# Tuning a minibinder against a MoaD/ThiS family protein

The target was a MoaD/ThiS family protein from Cellulomonas.

Target sequence: MPDTLMVTLRYFAGAGAAAGVEEEQAALPVGSTVADALGGAGDRRGPALTRVIAASSVMVDGVHQHTREATLRDGATLDVLPPFAGG

Starting binder: SAGAGSPAAAARAQALLRQLIRELDEAFDQLVREIPDPDELEAKFREMYTEYREEFLEQLSAKGLRPDGVWDEAMRHVDKLKRRLRRVLARRRQ

Co-folded model of the target and the binder:
């Protein structure tokens, strides 16, 4: 599948409960962004995860993402970090 | 990956967590002392959370440290402070 990349999504704290898993791998088209990966996760796992993701911060390979527009590299790990106090 | 940070990286992340906890506890106690109005106290508490959360994320990111272990511990500590706050607010609103 030469036109896809694989990422790992990790769900911290209450994000894991909303996702139903602590971690998953996702295949995405080459050129996909952080927003694309997170939107796909919500589509696959349901609206509770979509709501948690909307309030969460995201790190990619240990780098905090101030926006969700960055393109992803193959093998990237995304950490979904819900707010401390509900944002 | 299964290869989360080295033992040294884990120790650095734990040190940041302990610094966060000390600073949150001190800031919480100061807010409770300084702000008698319960609505103002509640609003300032949310601002404190936002500021400390952002700082913690920025420090982890700047040092290349993963959130493994430390994020969940931080959330548990914040939940403890939220419970303390609810008791303070209830007393002041009587």
């Amino acid at each position: 599948m030469p036109d896809t990349l694989m990422v790992t999504l990790r769900y911290f704290a209450g994000a894991g409960a909303a996702a139903g898993v602590e971690e998953e791998q996702a295949a995405l088209p080459v050129g996909s962004t952080v927003a694309d990966a997170l939107g796909g996760a919500g589509d696959r796992r349901g609206p509770a995860l979509t709501r948690v993701i909307a309030a969460s911060s995201v790190m990619v390979d240990g780098v905090h993402q101030h926006t969700r527009e960055a393109t992803l590299r193959d093998g990237a790990t995304l950490d979904v970090l819900p707010p401390f106090a509900g944002g | 990956s299964a290869g989360a940070g080295s033992p040294a990286a884990a120790a650095r992340a734990q040190a940041l967590l302990r610094q966060l906890i000390r600073e949150l506890d001190e800031a919480f106690d100061q807010l409770v002392r300084e702000i008698p109005d319960p609505d103002e106290l509640e609003a300032k508490f949310r601002e404190m959370y936002t500021e400390y959360r952002e700082e913690f994320l920025e420090q982890l990111s700047a040092k290349g440290l993963r959130p493994d272990g430390v994020w969940d511990e931080a959330m548990r500590h914040v939940d403890k402070l939220k419970r303390r706050l609810r008791r303070v607010l209830a007393r002041r609103r009587q």

Every structure and outcome described here was computed rather than measured, with each design judged at its predicted binding interface.

## 1. L57→Q

The edit L57→Q, in the binder's second helix, sharply reduced predicted binding. The leucine had rested against the target's H64, and with glutamine the calculation could not place the binder reliably. A polar amide is probably a poor substitute for a hydrocarbon surface against this histidine ring. The starting design remained the parent, the best design so far and the basis for the next edit.

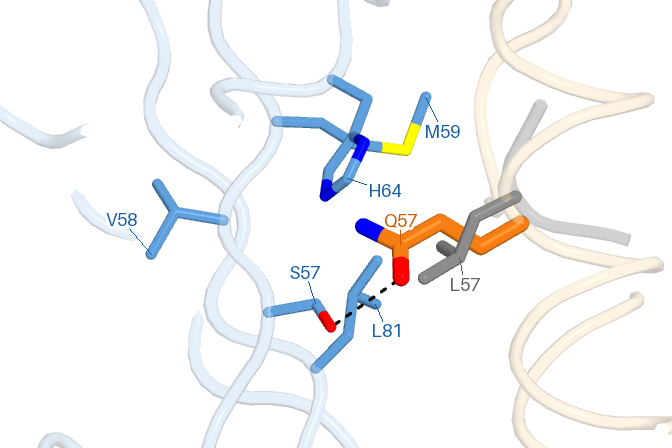
Binder edit L57→Q, with the old side chain in gray, the new one in orange, and target residues S57, V58, M59, H64 and L81 in blue. Only one of the repeated predictions is pictured each time, with dashes for its possible hydrogen bonds; the text counts only contacts that most of the models share.

## 2. P67→H

With P67→H, in the loop between helices 2 and 3, the binder was predicted to bind more weakly. Proline had nestled among the target's F12, M59, D79 and L81, while the histidine variant gave no dependable model of the complex. Proline is compact and restrains the backbone, so a larger, more polar residue may have cost both the fit and the loop's shape. P67 stayed.

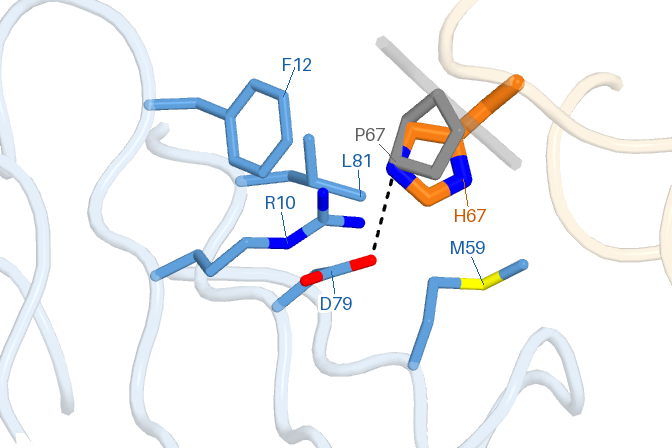
P67→H beside the target's R10, F12, M59, D79 and L81.

## 3. V78→W

V78→W, in helix 3, left predicted binding essentially unchanged. Valine touched the target's F84, and tryptophan kept that contact while extending to A85. There was evidently room for the big indole ring, but reaching more of the target brought no clear benefit, and the parent kept its valine.

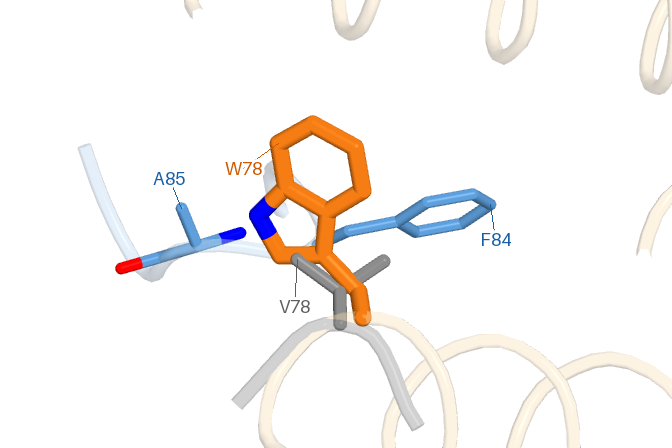
V78→W with target residues F84 and A85.

## 4. R66→Q

The calculation disfavored the loop edit R66→Q. Arginine had lain against the target's D61, though also close to the positive charge of target R10. A neutral glutamine would remove that possible repulsion, yet the variant had no well-defined position on the target. The contacts do not establish why, and R66 was retained.

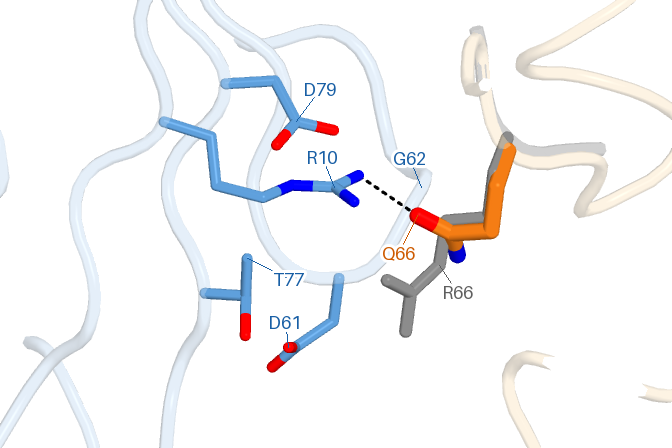
R66→Q near the target's R10, D61, G62, T77 and D79.

## 5. L20→S

Predicted binding was about the same after L20→S in helix 1. Leucine had reached the target's F84, whereas the short, polar serine made no consistent contact. The hydrogen bond from binder W71 to the backbone of target P82 also disappeared. Neither interaction seems to have contributed much in this design, and the edit was not carried forward.

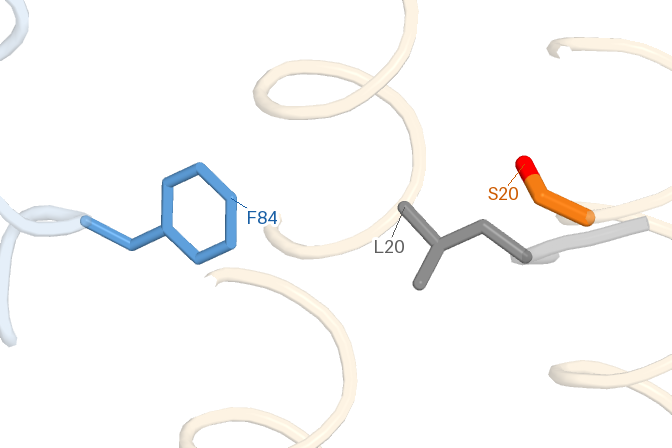
L20→S and the target's F84.

## 6. W71→F

W71→F, in helix 3, improved predicted binding. Tryptophan had sat against the target's F12, L81 and F84 and donated a hydrogen bond to the backbone of P82. Phenylalanine gave up that bond but packed against all of these residues, P82 included. Elsewhere, binder E54 gained a hydrogen bond to target S57, and binder L57 met target L81.

The smaller ring may have fitted this hydrophobic patch more neatly, letting helix 2 settle against the target too. This variant became the parent.

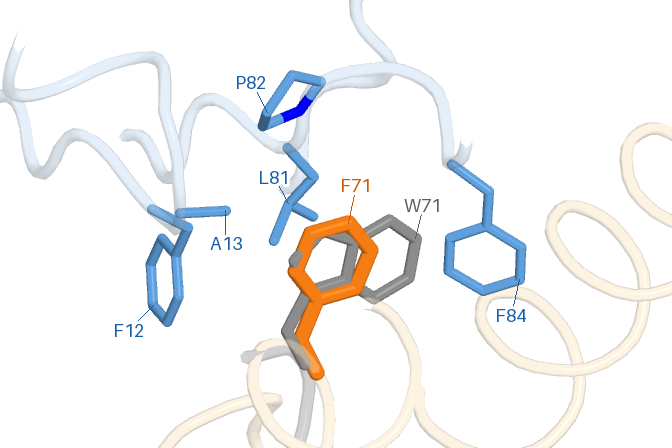
W71→F among target residues F12, A13, L81, P82 and F84.

## 7. R53→M

The helix 2 variant R53→M was predicted to bind more weakly than the new parent. Arginine had formed hydrogen bonds to the target's S57 and the backbone of L81 and P82, while lying along P83 and F84. Methionine kept only the F84 contact.

Binder L57 picked up target M59, but binder E54 lost its bond to target S57, and binder A74 parted from target F84. The likely cost was leaving the target's backbone without a polar partner here. The edit was dropped.

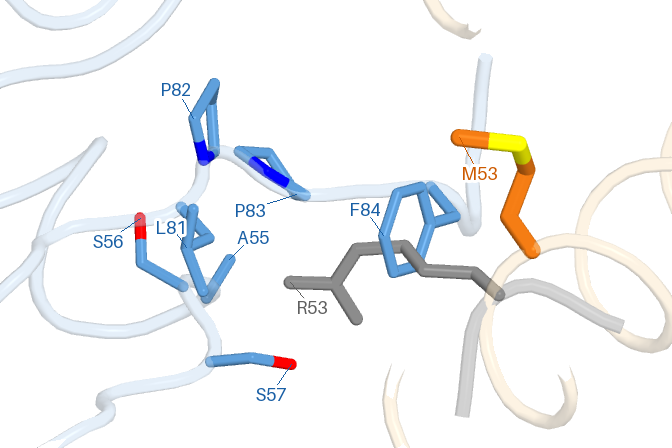
R53→M with the target's A55 to S57 and L81 to F84.

## 8. F71→L

Predicted binding fell steeply with F71→L. The phenyl ring had spanned the target's F12, L81, P82 and F84, and with leucine no trustworthy arrangement of the complex emerged. Hydrophobicity alone was apparently not enough, perhaps because leucine lacks the broad, flat face that a ring offers to aromatic and proline neighbors. F71 stayed in the parent.

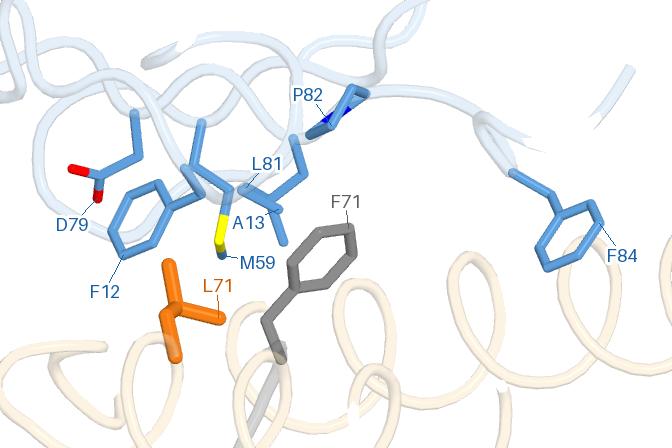
F71→L with target residues including F12, L81, P82 and F84.

## 9. R53→L

R53→L was strongly disfavored by the calculation. The variant could not be positioned with any certainty, so its contacts are unknown. Leucine's side chain cannot replace arginine's hydrogen bonds to target S57 and the backbone of L81 and P82, and its branched shape may be harder to accommodate than a flexible methionine. The parent was unchanged.

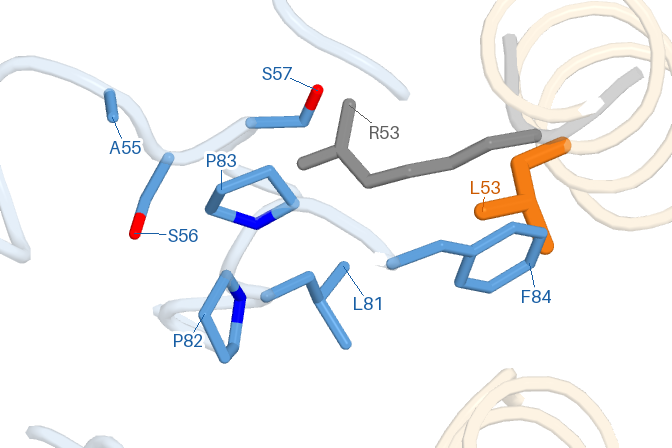
R53→L, laid onto the parent's pose, with the target's A55 to S57 and L81 to F84.

## 10. Y49→L

With Y49→L in helix 2, the binder was predicted to bind much more tightly. Leucine touched the same target residues as tyrosine, F84 and A85, and the differences appeared around it. Binder R46 gained a hydrogen bond to the backbone of target A85, and binder L20 and F71 picked up target F84 and A13, respectively. Binder M75 lost its contact with target P83.

One reading is that a smaller nonpolar side chain let the target's C-terminal tail lie more snugly against the helices. The new parent carried both L49 and F71.

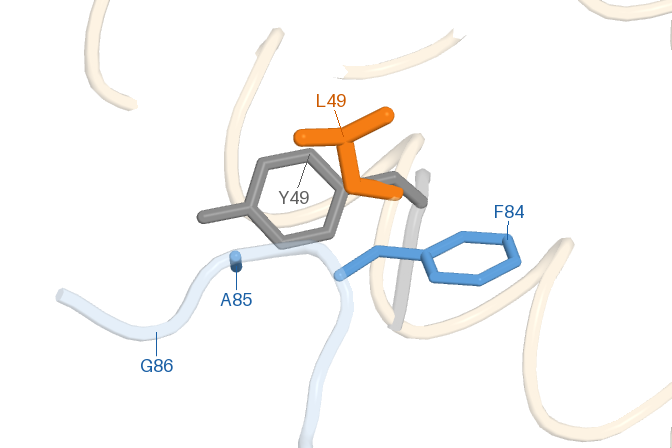
Y49→L beside the target's F84, A85 and G86.

## 11. L49→K

At the same position, L49→K reduced predicted binding. Lysine still touched the target's F84, and it traded packing against A85 for a hydrogen bond to that residue's backbone. Binder E54 also bonded to target H64. However, the contacts that binder L20, R46 and F71 had gained with leucine all vanished. New hydrogen bonds apparently did not make up for a poorer nonpolar fit, and L49 was kept.

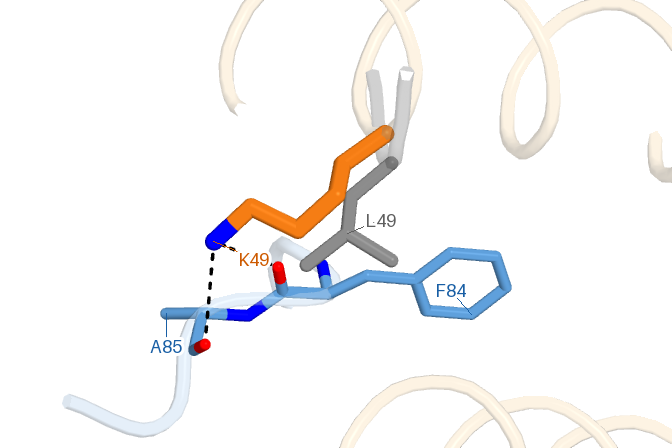
L49→K next to target residues F84 and A85.

## 12. R46→K

The calculation was largely indifferent to R46→K in helix 2. Lysine preserved the positive charge and the packing against target A85, but not arginine's hydrogen bond to its backbone. Binder F71 also lost touch with target A13. Both interactions had appeared with Y49→L, so their cheap loss suggests that they were not the main source of that gain. The parent kept R46.

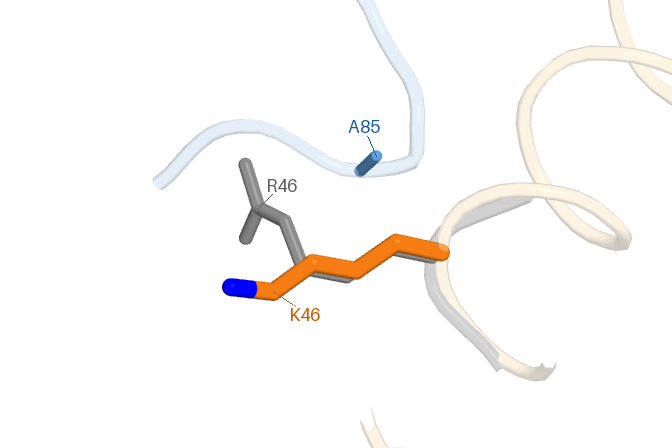
R46→K alongside the target's A85.

## 13. M75→W

M75→W, in helix 3, made no real difference to predicted binding. Tryptophan covered the same target residues as methionine: A13, P82 and F84. Meanwhile binder L20 lost contact with target F84, and binder K82 lost a hydrogen bond to the backbone of target G86. The site seems to accept either a flexible chain or a large ring, with no net reward for bulk. Methionine remained.

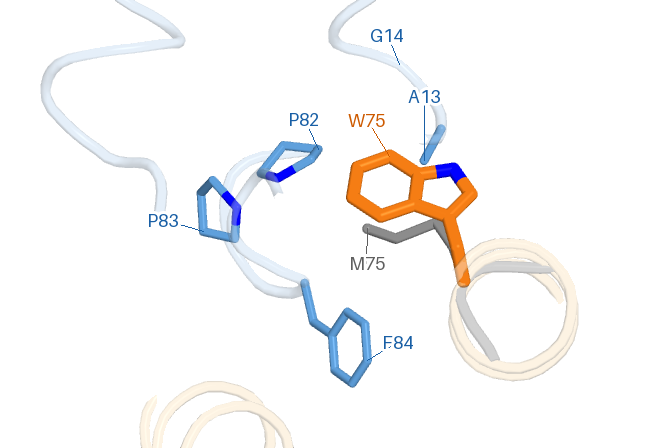
M75→W with the target's A13, G14, P82, P83 and F84.

## 14. V78→E

The V78→E variant was predicted to bind far more weakly. Glutamate still touched the target's F84, but it brought a charge to a nonpolar ring, where shedding water would probably be costly. Binder L20 came away from target F84, and binder R46 and L49 lost, respectively, their hydrogen bond and packing with target A85. New contacts from binder E54 to target H64 and from binder K82 to target F84 did not compensate, so the edit was discarded.

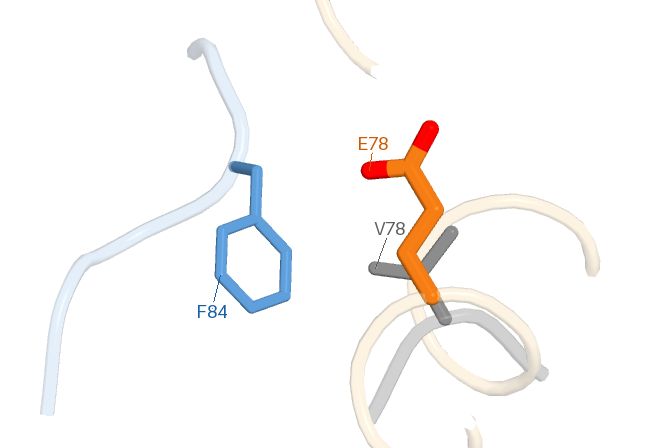
V78→E beside target residue F84.

## 15. D72→Y

D72→Y, in helix 3, was disfavored by the calculation. Like aspartate, tyrosine formed a hydrogen bond to the backbone of target A13, and it added packing against the target's F12 and A13. Binder E54 also gained a bond to target H64.

Against that, binder R66, F71 and K82 lost their respective contacts with target G62, A13 and G86. The large ring may have won its own contacts by nudging the rest of the interface out of place. D72 stayed.

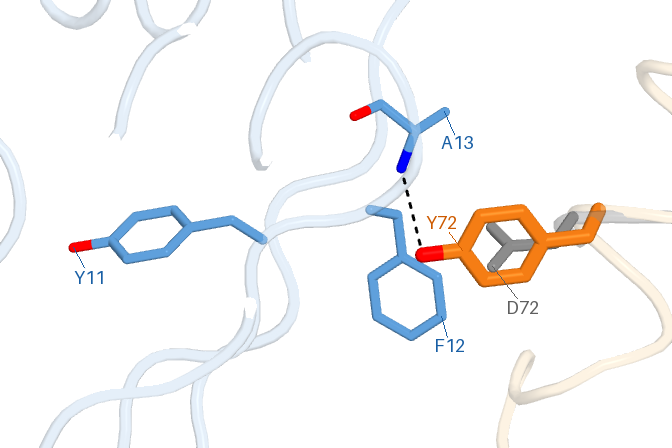
D72→Y near the target's Y11, F12 and A13.

## 16. F71→I

F71→I greatly reduced predicted binding. Isoleucine held on to the target's F12 and L81 but no longer reached A13, P82 or F84. Together with the leucine result, this suggests that position 71 needs the span of an aromatic ring to bridge from the target's F12 to its tail. The parent retained phenylalanine.

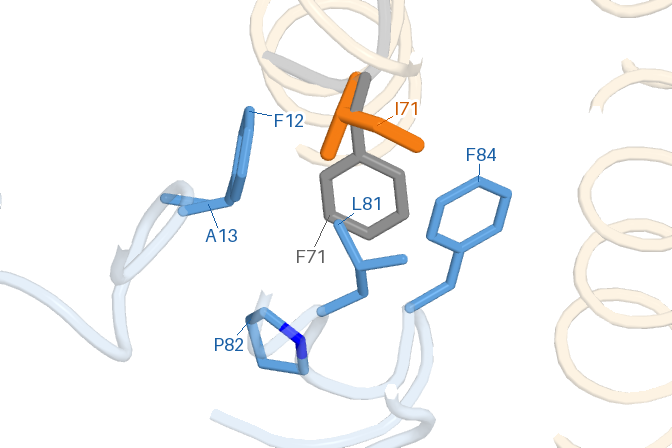
F71→I among the target's F12, A13, L81, P82 and F84.

## 17. R53→Q

After R53→Q, the binder was predicted to bind more tightly. Glutamine gave up arginine's hydrogen bonds to target S57 and L81, kept the one to the backbone of P82, and added another to the backbone of F84. It still lay against the target's P83 and F84.

An amide can both donate and accept hydrogen bonds, which suits an exposed stretch of backbone. Arginine's side chain only donates, and methionine and leucine offer no comparable polar group, which may explain their order of preference. Q53 joined L49 and F71 in the parent.

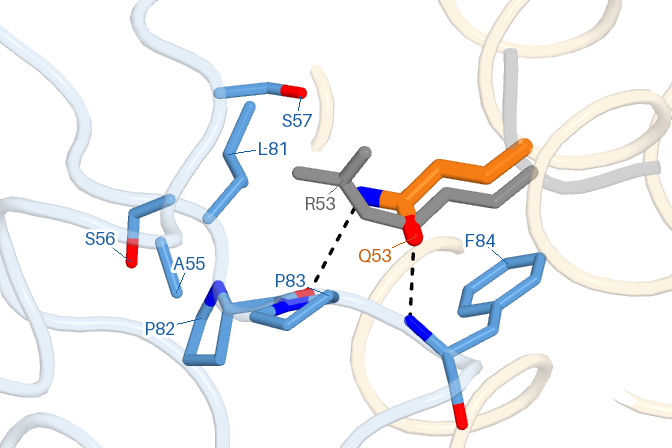
R53→Q with target residues A55 to S57 and L81 to F84.

## 18. V78→F

Predicted binding was reduced by V78→F. Phenylalanine contacted the target's F84, as valine had, while binder L20 lost its contact with that ring. These changes do not readily explain the result: the L20 contact had been dispensable before, and the even larger tryptophan had been tolerated here, though in an earlier parent. Valine was kept.

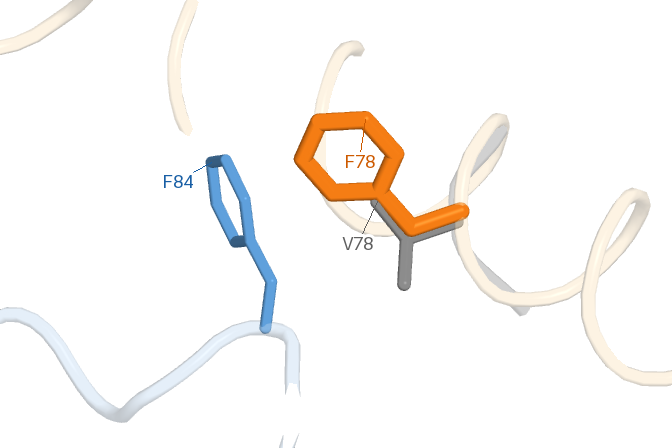
V78→F and the target's F84.

## 19. R66→V

R66→V left predicted binding about level with the parent's. Arginine had touched the target's D61 and G62 while sitting near its like-charged R10, and valine made no lasting contact with the target. Lost packing and relieved repulsion might have cancelled, but that would not explain why glutamine fared worse in the starting design. The edit was not adopted.

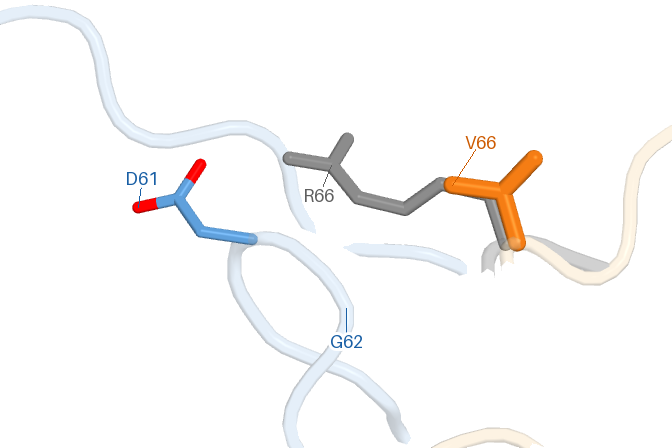
R66→V next to the target's D61 and G62.

## The final design

The best design overall came from trial 17 and combined W71→F, Y49→L and R53→Q. It was predicted to bind much more tightly than the starting binder, and its interface was modelled with confidence.

Final sequence: SAGAGSPAAAARAQALLRQLIRELDEAFDQLVREIPDPDELEAKFREMLTEYQEEFLEQLSAKGLRPDGVFDEAMRHVDKLKRRLRRVLARRRQ

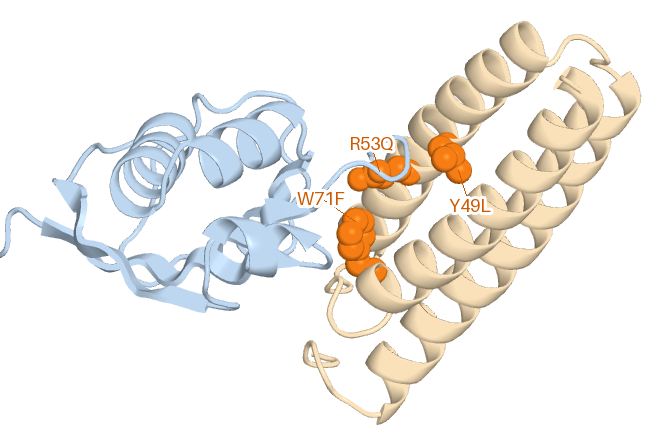
The whole final complex, with the target in pale blue, the binder in pale orange, and the side chains that differ from the start as orange spheres.

## What this target wants from a binder

The predictions favor a binder that cradles the target's C-terminal tail, especially F84, and covers the neighboring patch around F12 and L81. On the binder, that means phenylalanine at 71 to bridge those surfaces, leucine at 49 against target F84 and A85, and glutamine at 53 to hydrogen bond with the tail's backbone. Each was smaller than the residue it replaced, which suggests that fit mattered more than bulk.

The calculation also favors keeping binder L57 against target H64 and L81, binder P67 against target F12, M59, D79 and L81, and binder V78 beside target F84. Polar contacts complete the modelled interface, including binder E58 and S61 with target H64, binder D68 with target R10, and binder K82 with the tail's backbone, though none of those positions was edited. Binder positions 20, 46 and 75 each tolerated the one substitution tried, while 66 accepted valine but not glutamine.

The predictions argue most strongly against an aliphatic residue at 71, leucine at 53, glutamine at 57 and a negative charge at 78. They also disfavor methionine at 53, lysine at 49, histidine at 67, tyrosine at 72 and phenylalanine at 78. An extra contact at the edited residue was no guarantee of better predicted binding, so an edit is best judged by what happens across the whole interface.